The target is a response regulator receiver domain-containing protein from Thermoflavifilum.

Target sequence: MAQYPLKKIFLIDDDPIHQQIAVLMLQKAEVVKEVISFHEAQAALDYIRAHETEPEALPEVILLDLNMPVMDGWAFLDAFEQIRDGLLASVRIFIYTSSINYHDRLRAHQYPSVTGYLVKPLSREDIQRIADISHS

Starting minibinder: NVKLSKDAQKKTQDILEQIFDGEVKGDTVLEYTYLRKEASFVKKILDYFAFKFGAKVEVEVVDDGDDAIITVKPAQ

This is the structural model for those sequences.
Amino acid sequence: MAQYPLKKIFLIDDDPIHQQIAVLMLQKAEVVKEVISFHEAQAALDYIRAHETEPEALPEVILLDLNMPVMDGWAFLDAFEQIRDGLLASVRIFIYTSSINYHDRLRAHQYPSVTGYLVKPLSREDIQRIADISHS
Amino acid sequence: NVKLSKDAQKKTQDILEQIFDGEVKGDTVLEYTYLRKEASFVKKILDYFAFKFGAKVEVEVVDDGDDAIITVKPAQ
Repeated sequence: MAQYPLKKIFLIDDDPIHQQIAVLMLQKAEVVKEVISFHEAQAALDYIRAHETEPEALPEVILLDLNMPVMDGWAFLDAFEQIRDGLLASVRIFIYTSSINYHDRLRAHQYPSVTGYLVKPLSREDIQRIADISHS
Repeated sequence: NVKLSKDAQKKTQDILEQIFDGEVKGDTVLEYTYLRKEASFVKKILDYFAFKFGAKVEVEVVDDGDDAIITVKPAQ
């Protein structure tokens, strides 16, 4: 029986195809016990604020798309940095985007919560990087 | 959008893995039966995945009553 390196991942992405592919790949690789999908960045923030003192409700890793309507990934990052304290200080964010943009990669590096910059769909190397968070 | 049944998830994972590993080549033809209501969404998943990985595959859907047959084979 495989042990899950991680308990919970939040996947924040408005595209249902991208969402389903990431979920299927993470499940197949047995990286995480539970993936919680948010199709709107604001919904993810509301959930996090409502559960900020509940360790089992919070993710160890967030996969965050940059391009979303209404609240984009940058707006999510700005908001998250304002509340990133206590239990939330240990949450690791991987940007999860359709293509590499050099300027976006440099910008993402400025956020303390951002651990990595991944291109859709997840490669086997990306999945291993996510799993390795359990060792840090 | 359609939530995939557990059976459809396993079949789709198998196809994605074979595309990812470069196993859909030569005379290979993958054929899986899905519920018809799931087939369109599965085709979109496979087409997107193949496009992003540069895999030259053709995905076809043929209705068969309450089921649909999805075939994946090398594109010309």

Every structure and outcome here is computed, so the verdicts reflect predicted interfaces and not measured affinities.

What does methionine in place of Leu16 do in the binder's first helix?

Prediction: The calculation favors it, and this design becomes the template, the one later trials build on. Leucine touches only the target's Leu24, while methionine also reaches Ile21 and Met25. The longer, flexible side chain probably covers this hydrophobic patch better, even though the binder's Phe20 and Phe49 lose touch with the target's Ser123 and Pro121, respectively.

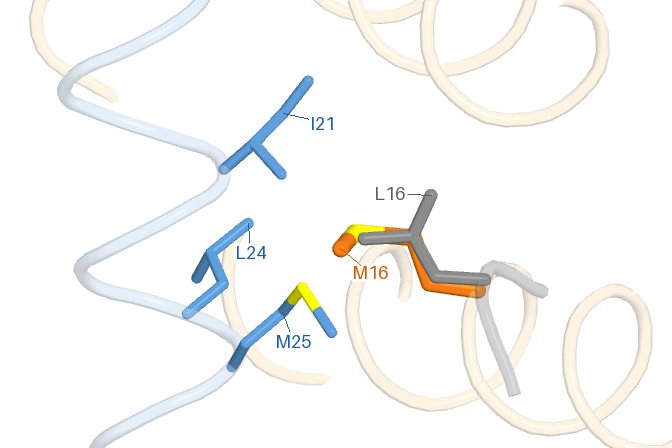
Methionine in place of Leu16 beside Ile21, Leu24 and Met25, with the old side chain gray, the new one orange and target residues blue. Here and below, any dashes link polar atoms that lie close in one sampled model; the discussion ignores those that don't recur across predictions.

How does tryptophan in place of Phe41, in the second helix, compare?

Prediction: It comes out about even, so Phe41 stays. Both rings rest on the target's Pro16 and Ile17, but tryptophan gives up Gln20, and the binder's Lys44 leaves Ile17. The larger ring finds no new partner.

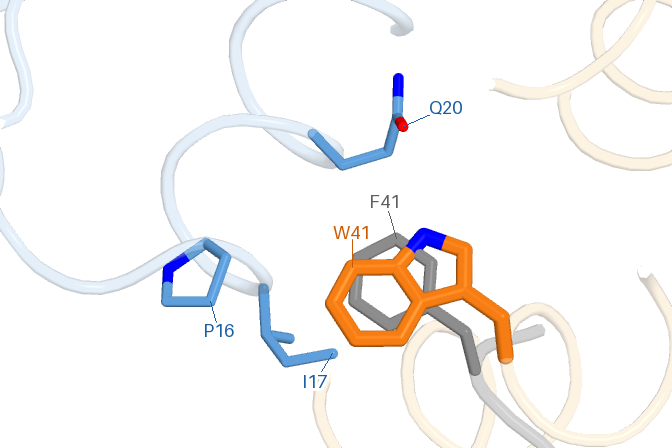
Tryptophan in place of Phe41, with the target's Pro16, Ile17 and Gln20.

What about glutamate in place of Met16, together with methionine in place of Ile45 in the second helix?

Prediction: The pair is strongly disfavored and is dropped. In the template, Met16 lies against the target's Ile21, Leu24 and Met25, and Ile45 against Gln20 and Ile21. The variant yields no reliable bound arrangement. Putting a charge against a hydrophobic patch is a plausible cause, but the two mutations cannot be judged separately.

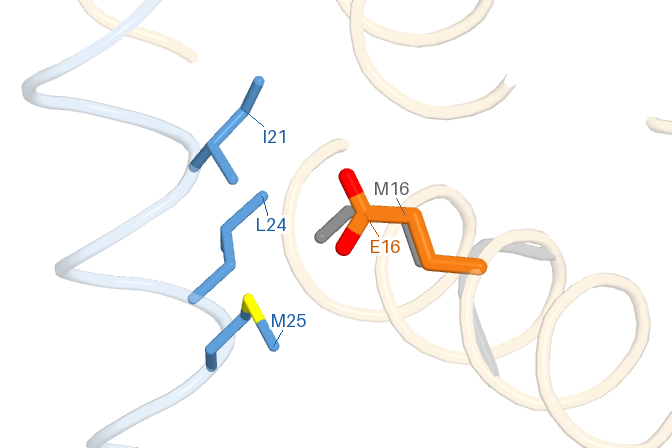
Glutamate in place of Met16, laid onto the earlier design's pose, with the target's Ile21, Leu24 and Met25.

How does the first helix respond to glutamate in place of Gln13?

Prediction: The calculation disfavors it by a wide margin. Glutamine packs against the target's Leu24 and hydrogen bonds to both that residue's backbone and Gln27. Glutamate keeps only the packing. It has nearly the same shape, but lacks the amide group that can donate a hydrogen bond to a backbone carbonyl, which may explain the loss.

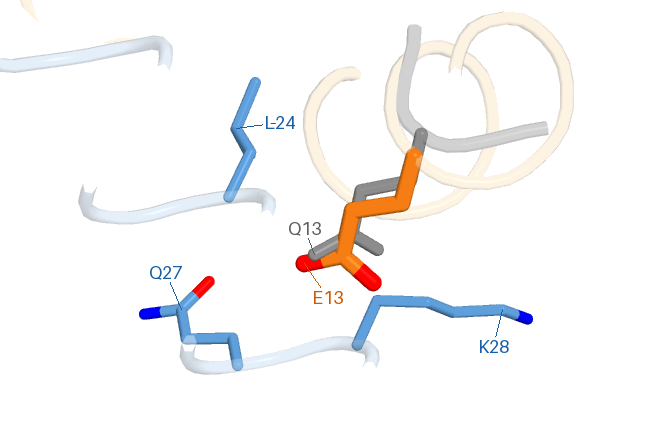
Glutamate in place of Gln13, with the target's Leu24, Gln27 and Lys28.

Does proline in place of Asn1, at the binder's N-terminus, matter?

Prediction: The calculation is essentially indifferent, and Asn1 remains. Neither residue holds a lasting contact with the target in this comparison, so stiffening the tip of the chain seems to offer little.

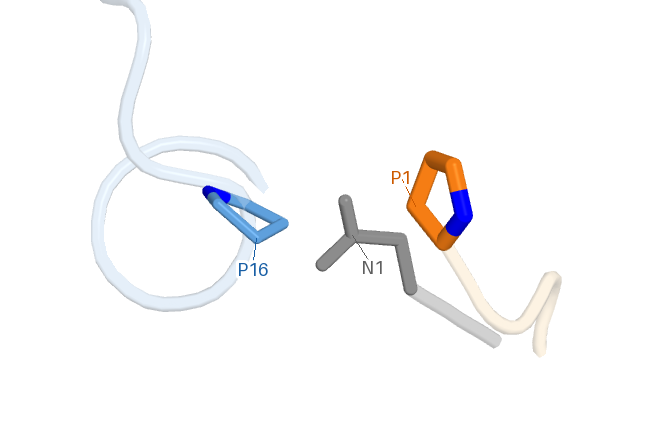
Proline in place of Asn1, with the target's Pro16.

What happens with lysine in place of Gln13?

Prediction: This mutation is heavily disfavored. Glutamine's hydrogen bonds to the target's Leu24 backbone and Gln27 give way to a model with no dependable placement of the binder. Lysine can donate hydrogen bonds, but it is longer and would bring a positive charge near the target's Lys28. With both charges faring badly, the site appears to prefer a neutral amide.

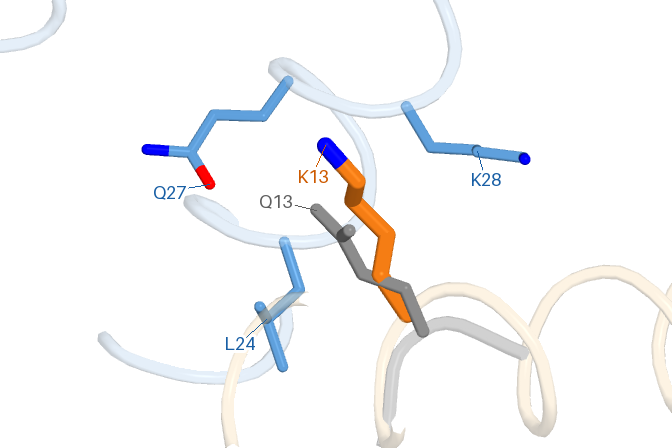
Lysine in place of Gln13, with the target's Leu24, Gln27 and Lys28.

How about lysine in place of Phe53 in the second helix, along with isoleucine in place of Val57 in the second strand?

Prediction: The combination is favored by the calculation and becomes the template. Phenylalanine packs against the target's Pro121, which lysine only grazes here, while the binder's Phe49 regains its contact with that proline. Position 57 makes no sustained target contact with either side chain. These contacts do not clearly explain the gain, and neither mutation can take the credit alone.

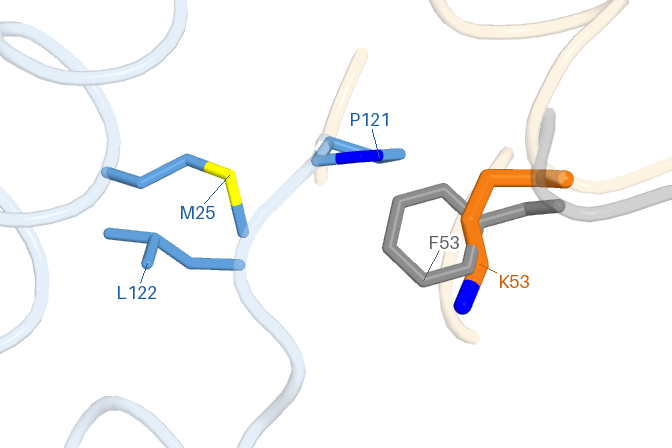
Lysine in place of Phe53, with the target's Met25, Pro121 and Leu122.

What is the effect of tryptophan in place of Ile45?

Prediction: It is sharply disfavored, so isoleucine stays. Ile45 sits against the target's Gln20 and Ile21, whereas the tryptophan variant cannot be placed on the target with confidence. The bulky indole probably needs more room than this spot provides.

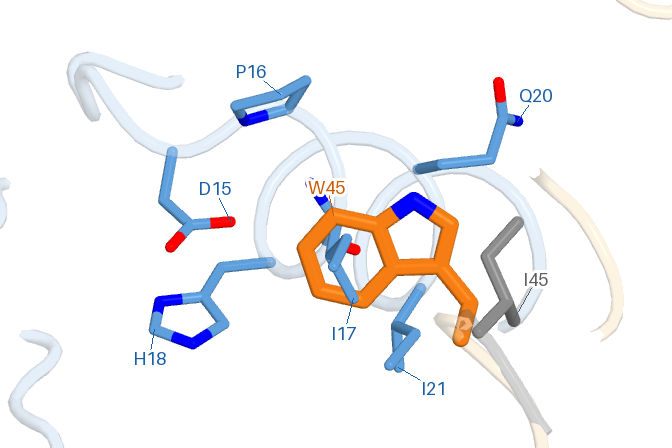
Tryptophan in place of Ile45, laid onto the earlier design's pose, with the target's Asp15, Pro16, Ile17, His18, Gln20 and Ile21.

And phenylalanine in place of Gln9, in the first helix?

Prediction: The calculation comes down firmly against it. Glutamine touches the target's Leu24, and phenylalanine extends that to Val23 and Gln27, but the binder's Met16 loses the target's Met25. The ring may nudge the helix out of position, though the contacts hardly account for so large a drop. Touching more of the target does not guarantee a better prediction.

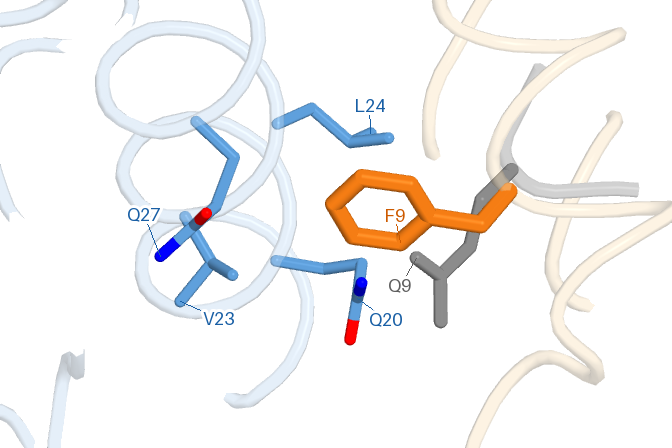
Phenylalanine in place of Gln9, with the target's Gln20, Val23, Leu24 and Gln27.

Further along that helix, what does leucine in place of Phe20 bring?

Prediction: Leucine is favored and is carried into the template. Phenylalanine contacts the target's Met25 and Arg124, and leucine keeps only Arg124. Meanwhile, the binder's Glu17 gains packing against the target's Lys28, and Met16 lets go of Ile21. A smaller hydrophobic side chain may let the helix settle more comfortably, but the contacts alone do not establish that.

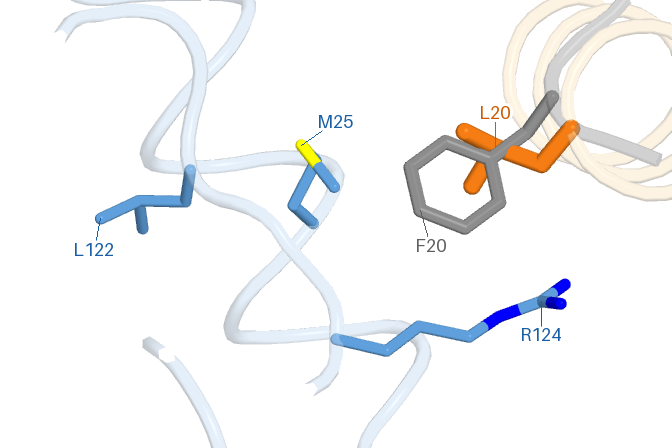
Leucine in place of Phe20, with the target's Met25, Leu122 and Arg124.

Does proline in place of Lys3, in the opening loop, change anything?

Prediction: The result is roughly level with the template, which keeps its lysine. Neither side chain engages the target steadily, and the loop seems to tolerate both the lost charge and the stiffer backbone.

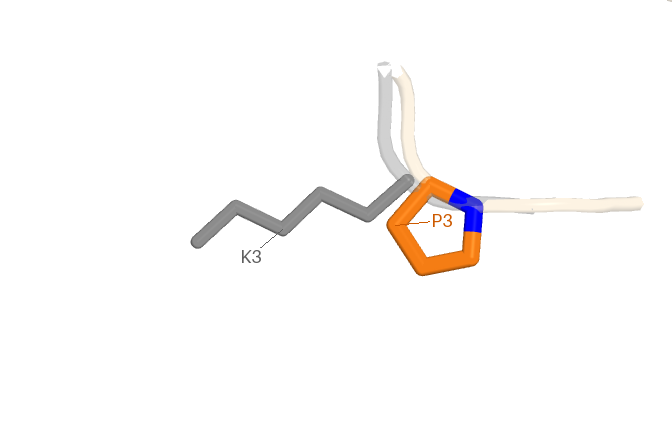
Proline in place of Lys3, with no target residue near enough to draw.

What follows from proline in place of Ile45 and arginine in place of Lys52, both in the second helix?

Prediction: Together they are strongly disfavored, and neither is kept. Position 45 trades the target's Gln20 for Ile17 while retaining Ile21. Position 52 stays against the target's Pro121, but its hydrogen bond moves from the backbone of Ser98 to that of Lys120. The binder's Met16 regains Ile21, yet Phe41 loses Pro16, Ile17 and Gln20. Proline tends to distort helices and could have displaced Phe41, one turn away, although arginine's share is unknown.

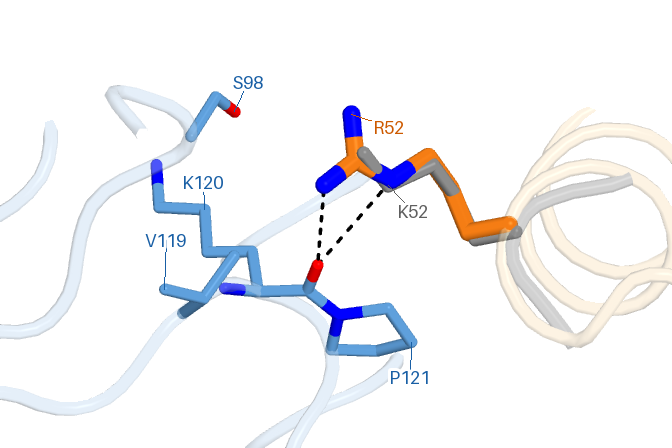
Arginine in place of Lys52, with the target's Ser98, Val119, Lys120 and Pro121.

How does phenylalanine in place of Ile45 fare?

Prediction: It too is disfavored, and severely. Where isoleucine packs against the target's Gln20 and Ile21, phenylalanine leaves the complex without a trustworthy pose. Taken with tryptophan, this suggests that being hydrophobic is not enough here and that a compact shape matters.

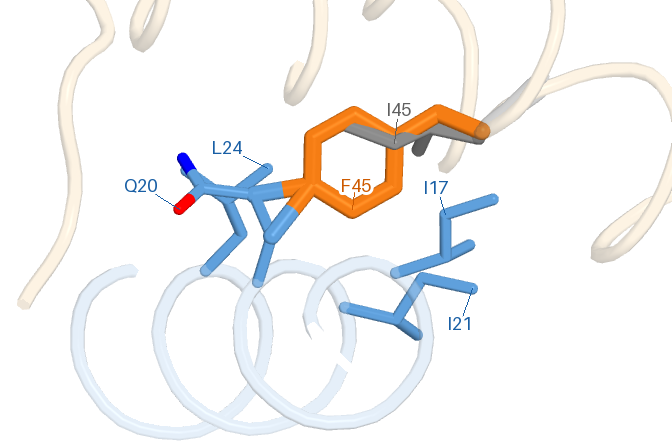
Phenylalanine in place of Ile45, with the target's Ile17, Gln20, Ile21 and Leu24.

What about alanine in place of Gln18, in the first helix?

Prediction: The calculation has no real preference, so Gln18 stays. Alanine suits helices well, but neither it nor glutamine makes a persistent target contact from this position.

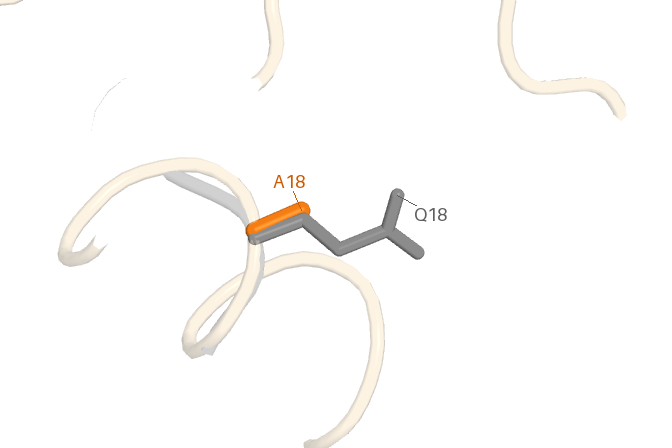
Alanine in place of Gln18, with no target residue within drawing range.

Back at the N-terminus, how does serine in place of Asn1 do?

Prediction: Little changes, and the template stands. Both small polar residues merely brush the target's Pro16. As with proline, the identity of this first residue appears unimportant.

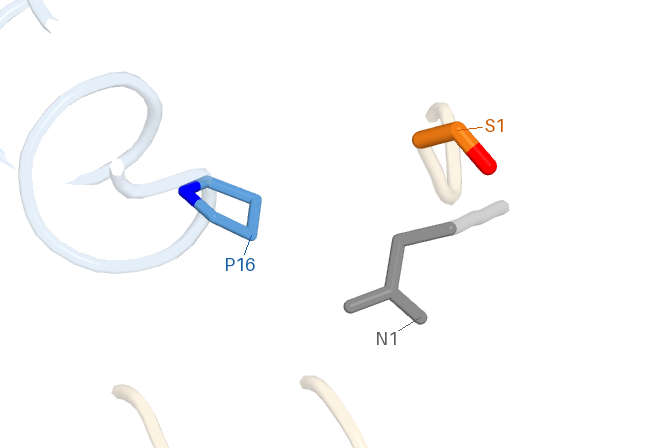
Serine in place of Asn1, with the target's Pro16.

Does asparagine in place of Asp67, in the third strand, make a difference?

Prediction: It is neither favored nor disfavored to any real degree, and Asp67 is retained. The mutation removes a negative charge from a position that has no stable contact with the target before or after.

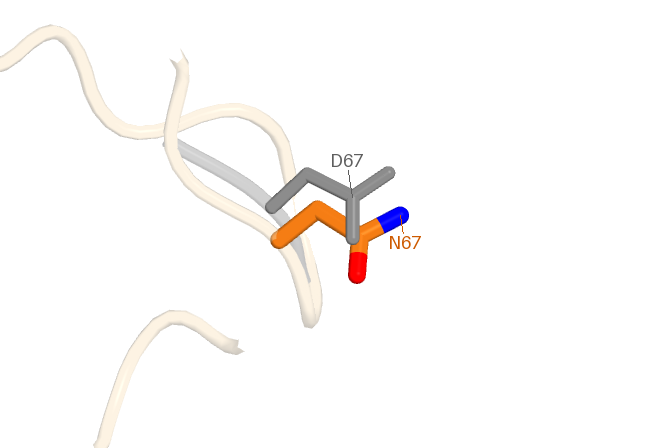
Asparagine in place of Asp67, with no target residue close enough to show.

What comes of glutamate in place of Asp14 in the first helix, paired with tryptophan in place of Phe49 in the second?

Prediction: The calculation disfavors the pair, and the template is unchanged. Asp14's faint contact with the target's Lys28 disappears, while tryptophan meets the same Ile21, Met25 and Pro121 as phenylalanine. The binder's Glu17 switches its salt bridge from the target's Arg124 to Lys28, Met16 loses Leu24, and Lys53 loses Pro121. The larger ring may crowd its neighbors, but its effect is not isolated.

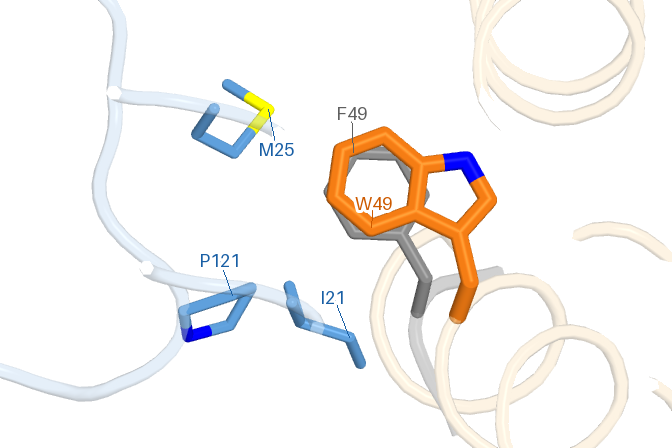
Tryptophan in place of Phe49, with the target's Ile21, Met25 and Pro121.

The best design overall carries methionine in place of Leu16, leucine in place of Phe20, lysine in place of Phe53 and isoleucine in place of Val57. The calculation favors it greatly over the start and models its interface with confidence.

Final sequence: NVKLSKDAQKKTQDIMEQILDGEVKGDTVLEYTYLRKEASFVKKILDYFAFKKGAKIEVEVVDDGDDAIITVKPAQ

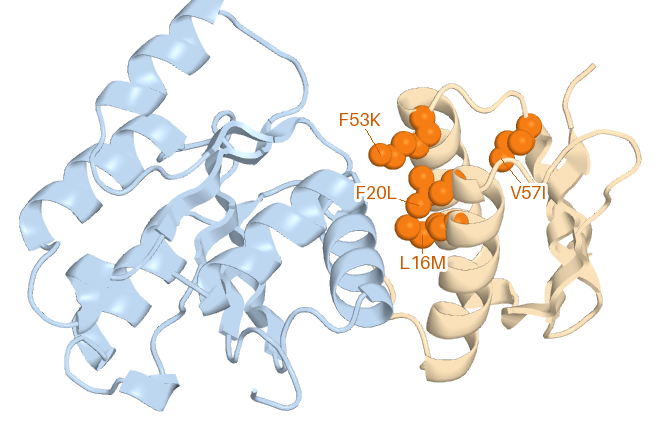
The whole final complex, with the target pale blue, the binder pale orange and side chains that differ from the start as orange spheres.

The predictions favor a binder that covers the target's helix from Pro16 to Lys28 with well-fitted hydrophobic side chains. On the binder, that means flexible Met16 against the target's Leu24 and Met25, and compact Ile45 against Gln20 and Ile21. The binder's aromatic residues surround them: Phe41 on the target's Pro16, Ile17 and Gln20, Tyr48 on Ile17, His18 and Ile21, and Phe49 on Ile21, Met25 and Pro121.

Polar contacts complete the modelled interface. The binder's Gln13 offers a neutral amide to the target's Leu24 backbone, and its acidic Glu17 and Asp21 form salt bridges with the target's Arg124, where leucine is preferred to phenylalanine at binder position 20. The binder's Lys52 and Lys53 lie against the target's Pro121 and hydrogen bond to the backbones of Ser98 and Leu122, respectively.

The calculations argue against either charge at binder position 13, aromatic rings at 45 and phenylalanine at 9. Glutamate at 16, proline at 45 and tryptophan at 49 are suspect too, though each appears only alongside another mutation. Tryptophan at 41 brings no predicted gain, nor do the changes tried at the peripheral positions 1, 3, 18 and 67.